# Editing a nanobody against a YCII-related domain-containing protein

The target is a YCII-related domain-containing protein from Actinomycetota.

Target sequence: MAKYLIYFNQQWVGEHSQEWFLSRVAPSMAVIDAMKEAGVYVFAGGLEEGGPVFAADATSGTVRITDGPFAETAEHLGGFTVIDVPDLETAKMWAGRQAEGCGWPQELRLFGPEPDLGD

Starting nanobody, numbered sequentially along the chain: QVQLVETGGGLVQPGGSLRLSCTASGFTDDVYTDNWVRQAPGKGLEWLSSIKSLTGKITYADSVKGRFTISRDNAKNTLYLQMNSLQPDDTAVYFCARLDGANYFFGKLYWGQGTQVTVSS

Computed backbone of the complex, before any changes:
Amino acid sequence: MAKYLIYFNQQWVGEHSQEWFLSRVAPSMAVIDAMKEAGVYVFAGGLEEGGPVFAADATSGTVRITDGPFAETAEHLGGFTVIDVPDLETAKMWAGRQAEGCGWPQELRLFGPEPDLGD
Amino acid sequence: QVQLVETGGGLVQPGGSLRLSCTASGFTDDVYTDNWVRQAPGKGLEWLSSIKSLTGKITYADSVKGRFTISRDNAKNTLYLQMNSLQPDDTAVYFCARLDGANYFFGKLYWGQGTQVTVSS
Repeated sequence: MAKYLIYFNQQWVGEHSQEWFLSRVAPSMAVIDAMKEAGVYVFAGGLEEGGPVFAADATSGTVRITDGPFAETAEHLGGFTVIDVPDLETAKMWAGRQAEGCGWPQELRLFGPEPDLGD
Repeated sequence: QVQLVETGGGLVQPGGSLRLSCTASGFTDDVYTDNWVRQAPGKGLEWLSSIKSLTGKITYADSVKGRFTISRDNAKNTLYLQMNSLQPDDTAVYFCARLDGANYFFGKLYWGQGTQVTVSS
């Protein structure tokens, strides 16, 4: 069993009508429900498009909190799902189903080993 | 149990006005998007307007911008749609819908039962 991140940047969503977006809610949620039924679901969340963003940086030796993203980039995180699956082939299958359900591309990444926190 | 209940539909003459209400109950999350959507006879769903709970951001479809106004009374947990300058092609069943989540990804979409609006001479 290993944990994977399935995520998308908001820019990958593309431009669509509001009716199209409403139509994607049920299919995308059906994938999450299937993950829960299969016992592989850990967590999922969408991030507020246009919501407040703050950067925190202490590399100078002092904590600084600033408005906006740390770097001005073309892309930012839109949402993600964390799954716990037996192998990479299973992770790829779920990433494919998520891409189908949402209607926009997804990316799949492996989590590193969890640190020993003692529970 | 979660519930959305629309009221305020009816018969109105062309050029008239109506205010629709949608009262929400049983919801526990503070982050959601409320929507007004309509369905004319034999047609698909048409989105009209949204208001986000967290930011208060309001958006309108071009077809209703300037005539319709969405608002909320948070104390009453009630969503409103003020509809002015109504025309016969505004005749439809009007639904409120709550997207329970930050965006369309991984949200649950809840619907009211709808309220009929008829614009006729």

Every structure and binding outcome here is a computed prediction, with no experimental measurement behind it.

## Design 1: F105Y, G107V, L109M

In the binder's CDR3 loop, F105 rests against target F8, G45, G79, F80, Q98, C102 and W104. Binder G107 grazes target V25 and M29, and binder L109 meets target L22. Do F105Y, G107V and L109M improve predicted binding?

Result: Yes, it improves, and this becomes the working design.

Binder Y105 touches target F8, G46 and W104 and hydrogen-bonds to Q10, while binder F106 picks up target F8, Q98 and C102. The other two edited positions keep their contacts. No single edit can take the credit.

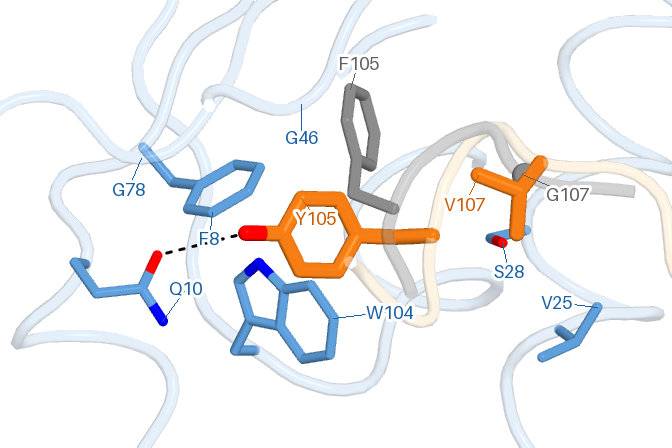
F105Y and G107V near target F8, Q10 and V25, with old side chains gray, new ones orange and target residues blue. Throughout, dashed lines are the polar contacts of just the one model drawn; the text follows the consensus of the predictions, so the two can differ.

## Design 2: L99F, N103Y, Y104D

Binder L99 touches target V25, and binder N103 hydrogen-bonds to the backbone of target L47. Binder Y104 hydrogen-bonds to target Q18 and lies against F21, L22 and V25. Is predicted binding worse after L99F, N103Y and Y104D?

Result: Yes, far worse, so the working design stays.

No reliable binding pose emerges. Aspartate plausibly pays a price for bringing charge to a hydrophobic patch, though either new ring could also crowd the interface.

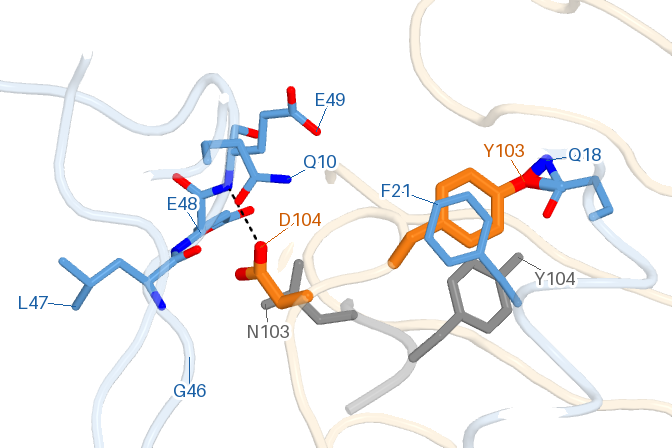
N103Y and Y104D, shown with target Q18, F21 and L47.

## Design 3: Y105L

Binder Y105 sits against target F8, G46 and W104, with a hydrogen bond to Q10. Does Y105L loosen the modelled hold on the target?

Result: Yes, the predicted hold weakens, and tyrosine stays.

Binder L105 touches target F8, C102 and W104 but loses the hydrogen bond. Leucine also lacks a flat aromatic face, and either loss could explain the decline.

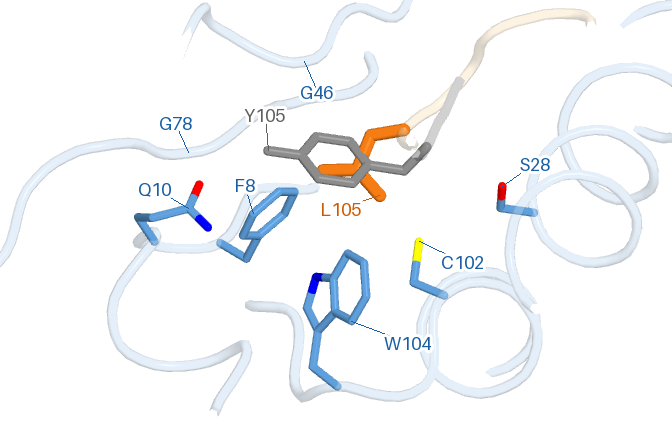
Y105L among target F8, Q10, C102 and W104.

## Design 4: A102E, N103K, Y105K

Binder A102 contacts target E48, including through a backbone hydrogen bond, and binder N103 bonds to the backbone of target L47. Binder Y105 meets target F8, Q10, G46 and W104. Would skipping A102E, N103K and Y105K mean missing a better predicted binder?

Result: No, computed binding falls sharply, and the edits are dropped.

The binder cannot be placed with confidence. Glutamate may repel target E48, and lysine at binder position 105 would bring charge into a largely nonpolar pocket.

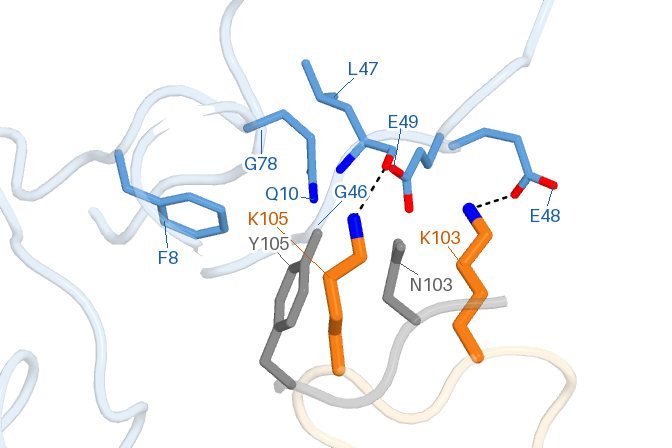
Y105K and N103K, shown with target F8, Q10, L47 and E48.

## Design 5: L54R, Y105F, V107A

Binder L54, in CDR2, brushes target E48 and G51, while binder V107 brushes target V25 and M29. Binder Y105 contacts target F8, Q10, G46 and W104. True or false: L54R, Y105F and V107A weaken predicted binding?

Result: False, predicted binding tightens, making this the working design.

Binder F105 gives up the bond to target Q10 and settles against F8, G45, G79, F80, Q98 and C102. Binder N103 regains a hydrogen bond to the backbone of target G78, while binder R54 and A107 make only glancing contact. The ring may seat better without its hydroxyl, but that effect is not isolated.

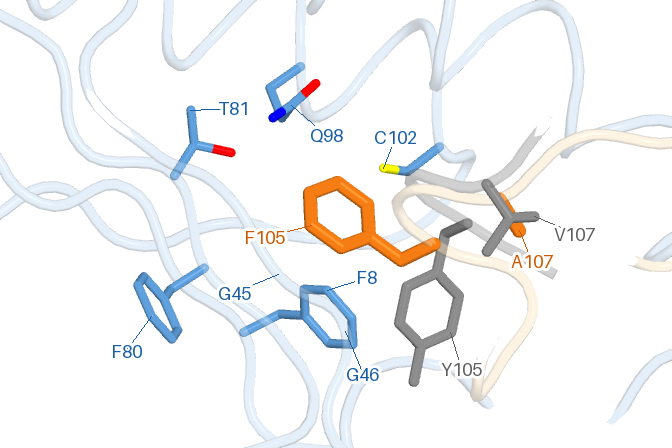
Y105F and V107A, shown with target F8, G45, F80, Q98 and C102.

## Design 6: R54P, F105S, K108R

Binder F105 occupies the pocket around target F8 and F80. Binder R54 and K108 only skim target E48 and V25, respectively. Is the binder expected to bind better with R54P, F105S and K108R?

Result: No, it is predicted to bind worse, and the edits are set aside.

Binder S105 touches only target W104, and binder P54 has no stable contact. Binder R108 meets target M29 and forms a salt bridge with D33, while binder F106 gains target F8, G46 and G79. These additions apparently fail to compensate for the missing ring.

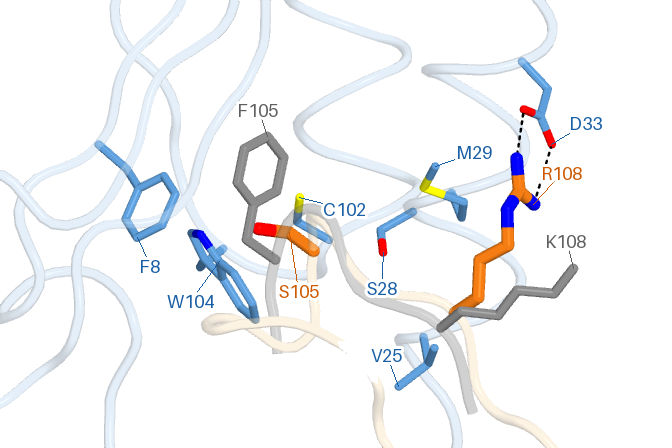
F105S and K108R, shown with target F8, M29, D33 and W104.

## Design 7: Y104F

Binder Y104 lies on target F21 and V25 and hydrogen-bonds to Q18. Y104F removes just its hydroxyl. Does that make a worse predicted binder than the working design?

Result: Yes, modelled binding is worse, so tyrosine stays.

The ring still touches target F21 and V25, but the bond to Q18 is gone. This clean comparison suggests that the hydrogen bond contributes.

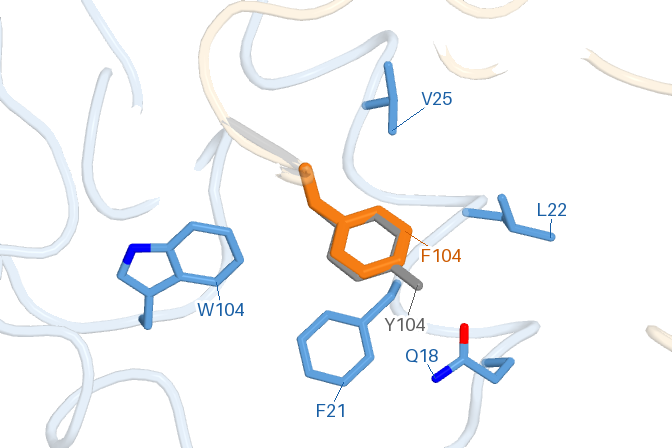
Y104F beside target Q18, F21 and V25.

## Design 8: F106I

Binder F106 covers target M29 and I32 on a helix, and A44 and G45 on a strand. Does F106I reduce the predicted grip?

Result: Yes, the predicted grip is much weaker, and phenylalanine stays.

Binder I106 keeps the other contacts but loses target M29. Hydrophobicity alone seems insufficient: the shorter, branched isoleucine probably cannot span helix and strand as the ring does.

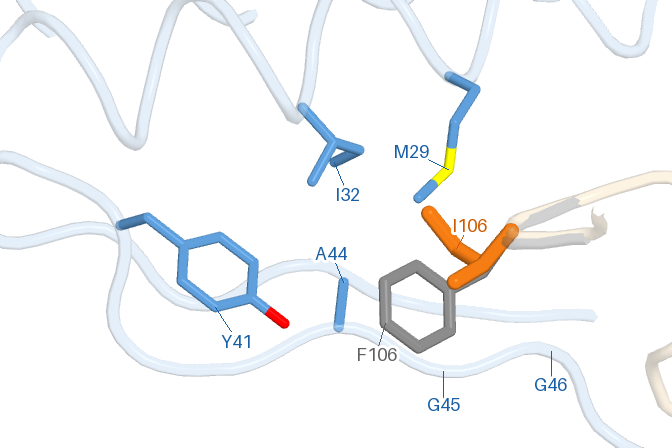
F106I against target M29, I32, A44 and G45.

## Design 9: A102E, N103S, Y104F

Binder A102 touches target E48. Binder N103 rests on target G46 and hydrogen-bonds to the backbones of L47 and G78, while binder Y104 engages target Q18, F21 and V25. Would leaving out A102E, N103S and Y104F forfeit a predicted gain?

Result: No, computed binding declines steeply, so they are left out.

Binder E102 puts a negative charge beside target E48, and binder S103 loses both backbone bonds. Binder F104 still touches target Q18 but cannot hydrogen-bond to it. Repulsion and lost bonds probably add up.

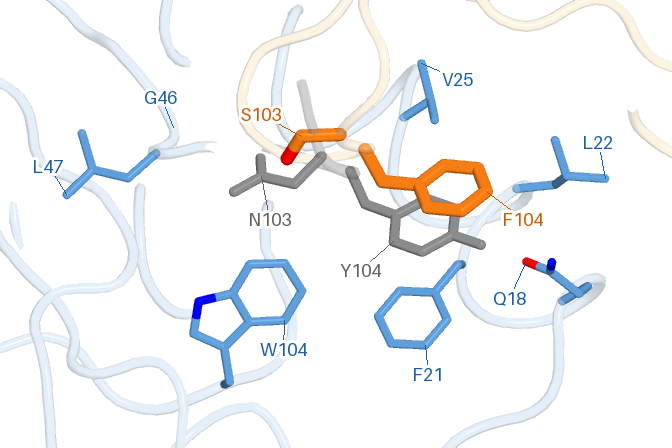
Y104F and N103S, shown with target Q18, F21, G46 and L47.

## Design 10: Y104M, K108L, M109V

Binder Y104 contacts target Q18, F21 and V25. Binder K108 grazes target V25, and binder M109 leans on target L22 and V25. True or false: Y104M, K108L and M109V give looser modelled binding?

Result: True, predicted binding is far looser, and the working design stands.

The pose is too uncertain to read. Methionine offers neither tyrosine's ring nor its hydroxyl, a likely cost, although the other edits may contribute.

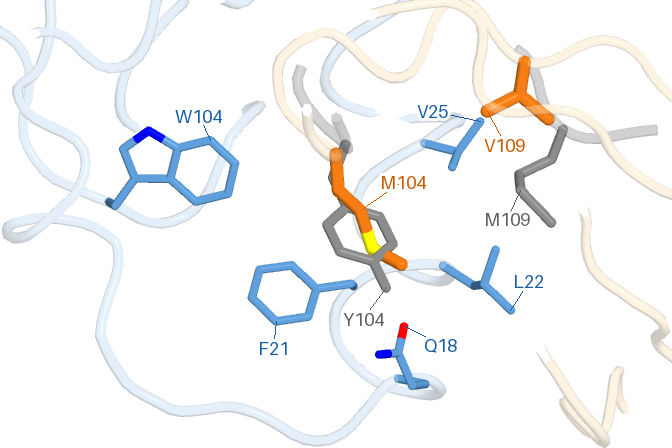
Y104M and M109V, shown with target Q18, F21, L22 and V25.

## Design 11: R54G, F105Y, A107K

Binder R54 lightly touches target E48, binder F105 sits in the pocket by target F8, and binder A107 skims target V25 and M29. Do R54G, F105Y and A107K strengthen predicted binding?

Result: No, it becomes far weaker, and none is kept.

There is no dependable pose to explain this. Binder Y105 was part of the improvement in design 1, so suspicion falls more on the long, charged lysine, the loss of arginine, or the combination.

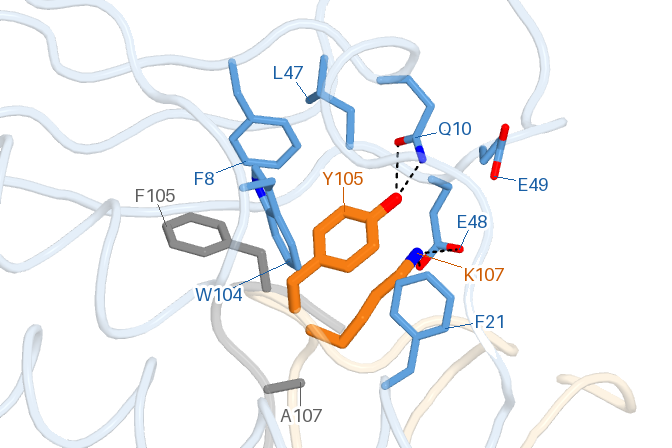
F105Y and A107K, shown with target F8, Q10, E48 and W104.

## Design 12: L99S

Binder L99 rests against target V25. L99S swaps it for a small polar residue. Is the binder predicted to be worse for it?

Result: Yes, computed binding is far worse, so leucine stays.

This one edit leaves the binder without a trustworthy pose. Leucine may shield target V25 from water, support the shape of CDR3, or both.

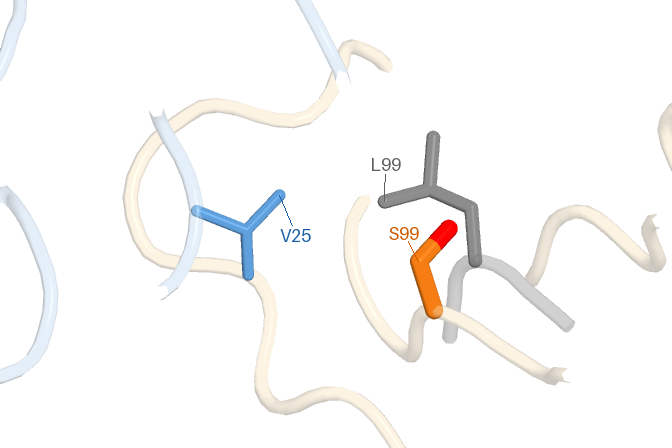
L99S, shown with target V25.

## Design 13: Y104F, F105P, M109L

Binder Y104 and M109 together cover target Q18, F21, L22 and V25, while binder F105 fills the pocket by target F8. Do Y104F, F105P and M109L weaken the expected hold?

Result: Yes, the predicted hold is greatly reduced, and the working design is unchanged.

No convincing complex is modelled. Proline removes the pocket's ring and constrains the loop backbone, probably compounding the cost of Y104F seen in design 7.

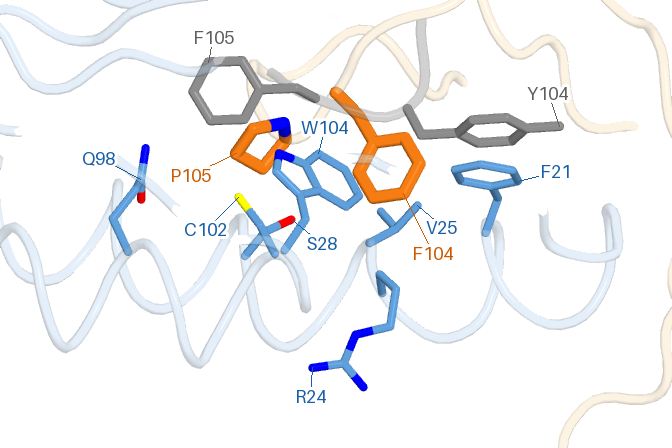
F105P and Y104F, shown with target F21, V25, Q98 and C102.

## Design 14: L99F, F105M, M109I

Binder L99 touches target V25, binder M109 touches target L22 and V25, and binder F105 nestles by target F8 and F80. Would passing over L99F, F105M and M109I mean losing a better predicted binder?

Result: No, modelled binding drops a long way, and the edits are discarded.

The binder's placement is unresolved. All three replacements are hydrophobic, which suggests that shape matters, though the responsible position is unclear.

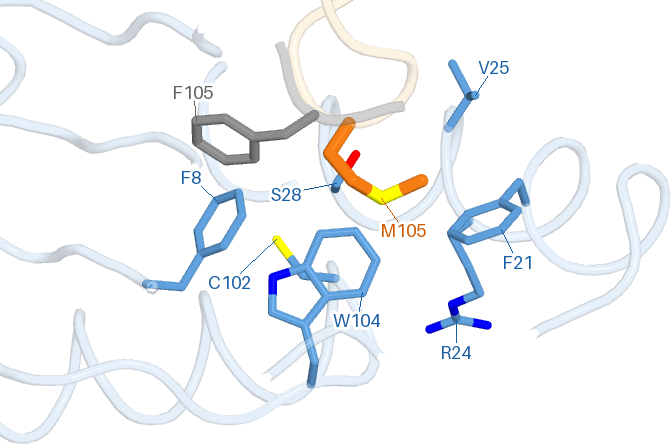
F105M, shown with target F8, C102 and W104.

## Design 15: M109L

Binder M109 lies against L22 and V25 on a target helix. True or false: M109L alone is predicted to bind less tightly than the working design?

Result: False, it is predicted to bind more tightly and becomes the working design.

Binder L109 touches the same two residues, so the contacts do not explain the gain. Leucine is less flexible than methionine and may lose less freedom on binding.

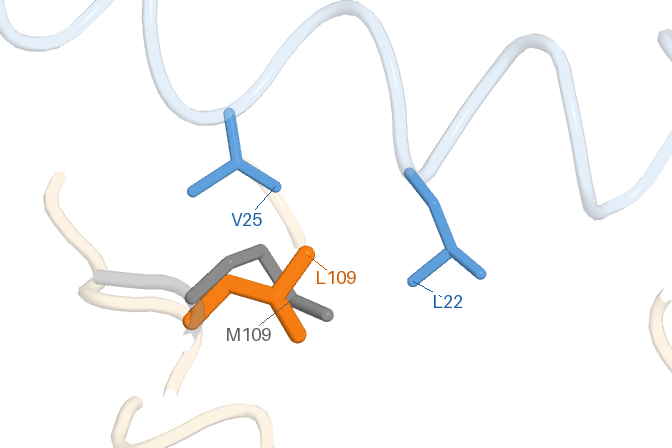
M109L beside target L22 and V25.

## Design 16: V31T, A102G, N103S

Binder V31, in CDR1, grazes target E48, and binder A102 rests on target L47 and E48. Binder N103 touches target G46 and bonds to the backbones of L47 and G78. Do V31T, A102G and N103S improve computed binding?

Result: No, it is far worse, and the working design remains.

Binder T31 has no lasting contact, and binder G102 scarcely reaches target E48. Binder S103 keeps target G46 but loses both hydrogen bonds. Serine is probably too short to make them, and glycine may loosen the loop.

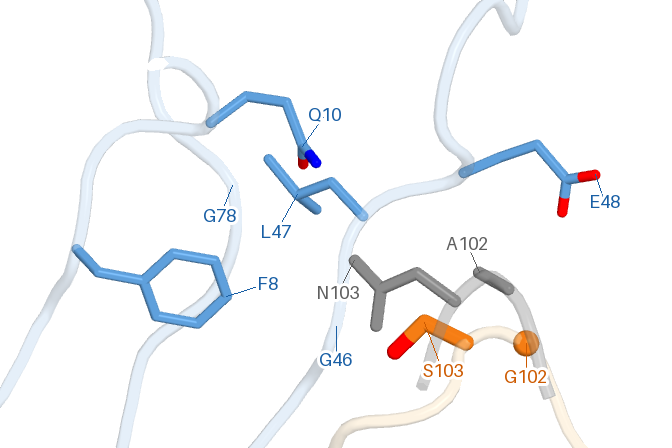
N103S and A102G near target G46, L47, E48 and G78.

## The final design

Design 15 is the best overall, with far better predicted binding than the start.

Final sequence: QVQLVETGGGLVQPGGSLRLSCTASGFTDDVYTDNWVRQAPGKGLEWLSSIKSRTGKITYADSVKGRFTISRDNAKNTLYLQMNSLQPDDTAVYFCARLDGANYFFAKLYWGQGTQVTVSS

Binder positions 105 and 109 have returned to their starting residues, leaving L54R and G107A as the net edits. In the final model, binder R54 forms a salt bridge with target E48, although their contact is only slight in design 5. Neither edit is tested alone.

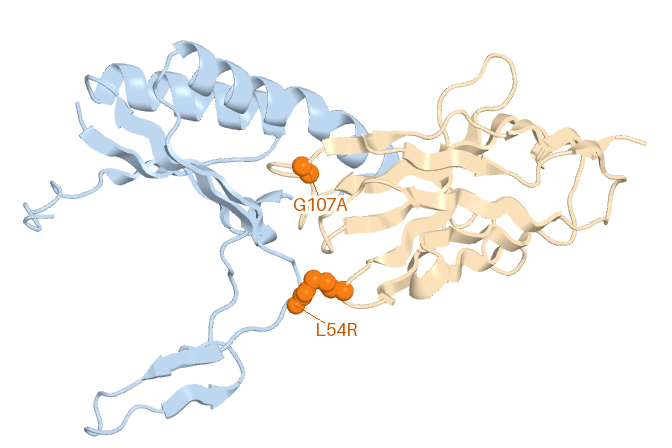
The final complex, with the target pale blue, the binder pale orange and side chains that differ from the start as orange spheres.

## What this target wants from a binder

The predictions favor an interface carried by three consecutive CDR3 aromatics. Binder Y104 lies on target F21 and V25 and hydrogen-bonds to Q18. Binder F105 fills the pocket around target F8 and F80, where tyrosine also serves in one combination. Binder F106 spans target M29, I32, A44 and G45.

Around them, the models favor leucines at binder positions 99 and 109, facing the hydrophobic patch at target L22 and V25. They also favor a small A102 in the binder, and its neighbor N103 for bonding to the backbones of target L47 and G78. At the edges, binder R54 complements target E48, and the unedited framework residue W47 meets target Q18 and E19.

The predictions argue against replacing the aromatics with aliphatic or charged side chains, removing the hydroxyl of binder Y104, or making binder position 99 small and polar. With less certainty, because these edits come in groups, they also disfavor negative charge beside target E48, serine at binder position 103 and lysine at binder position 107.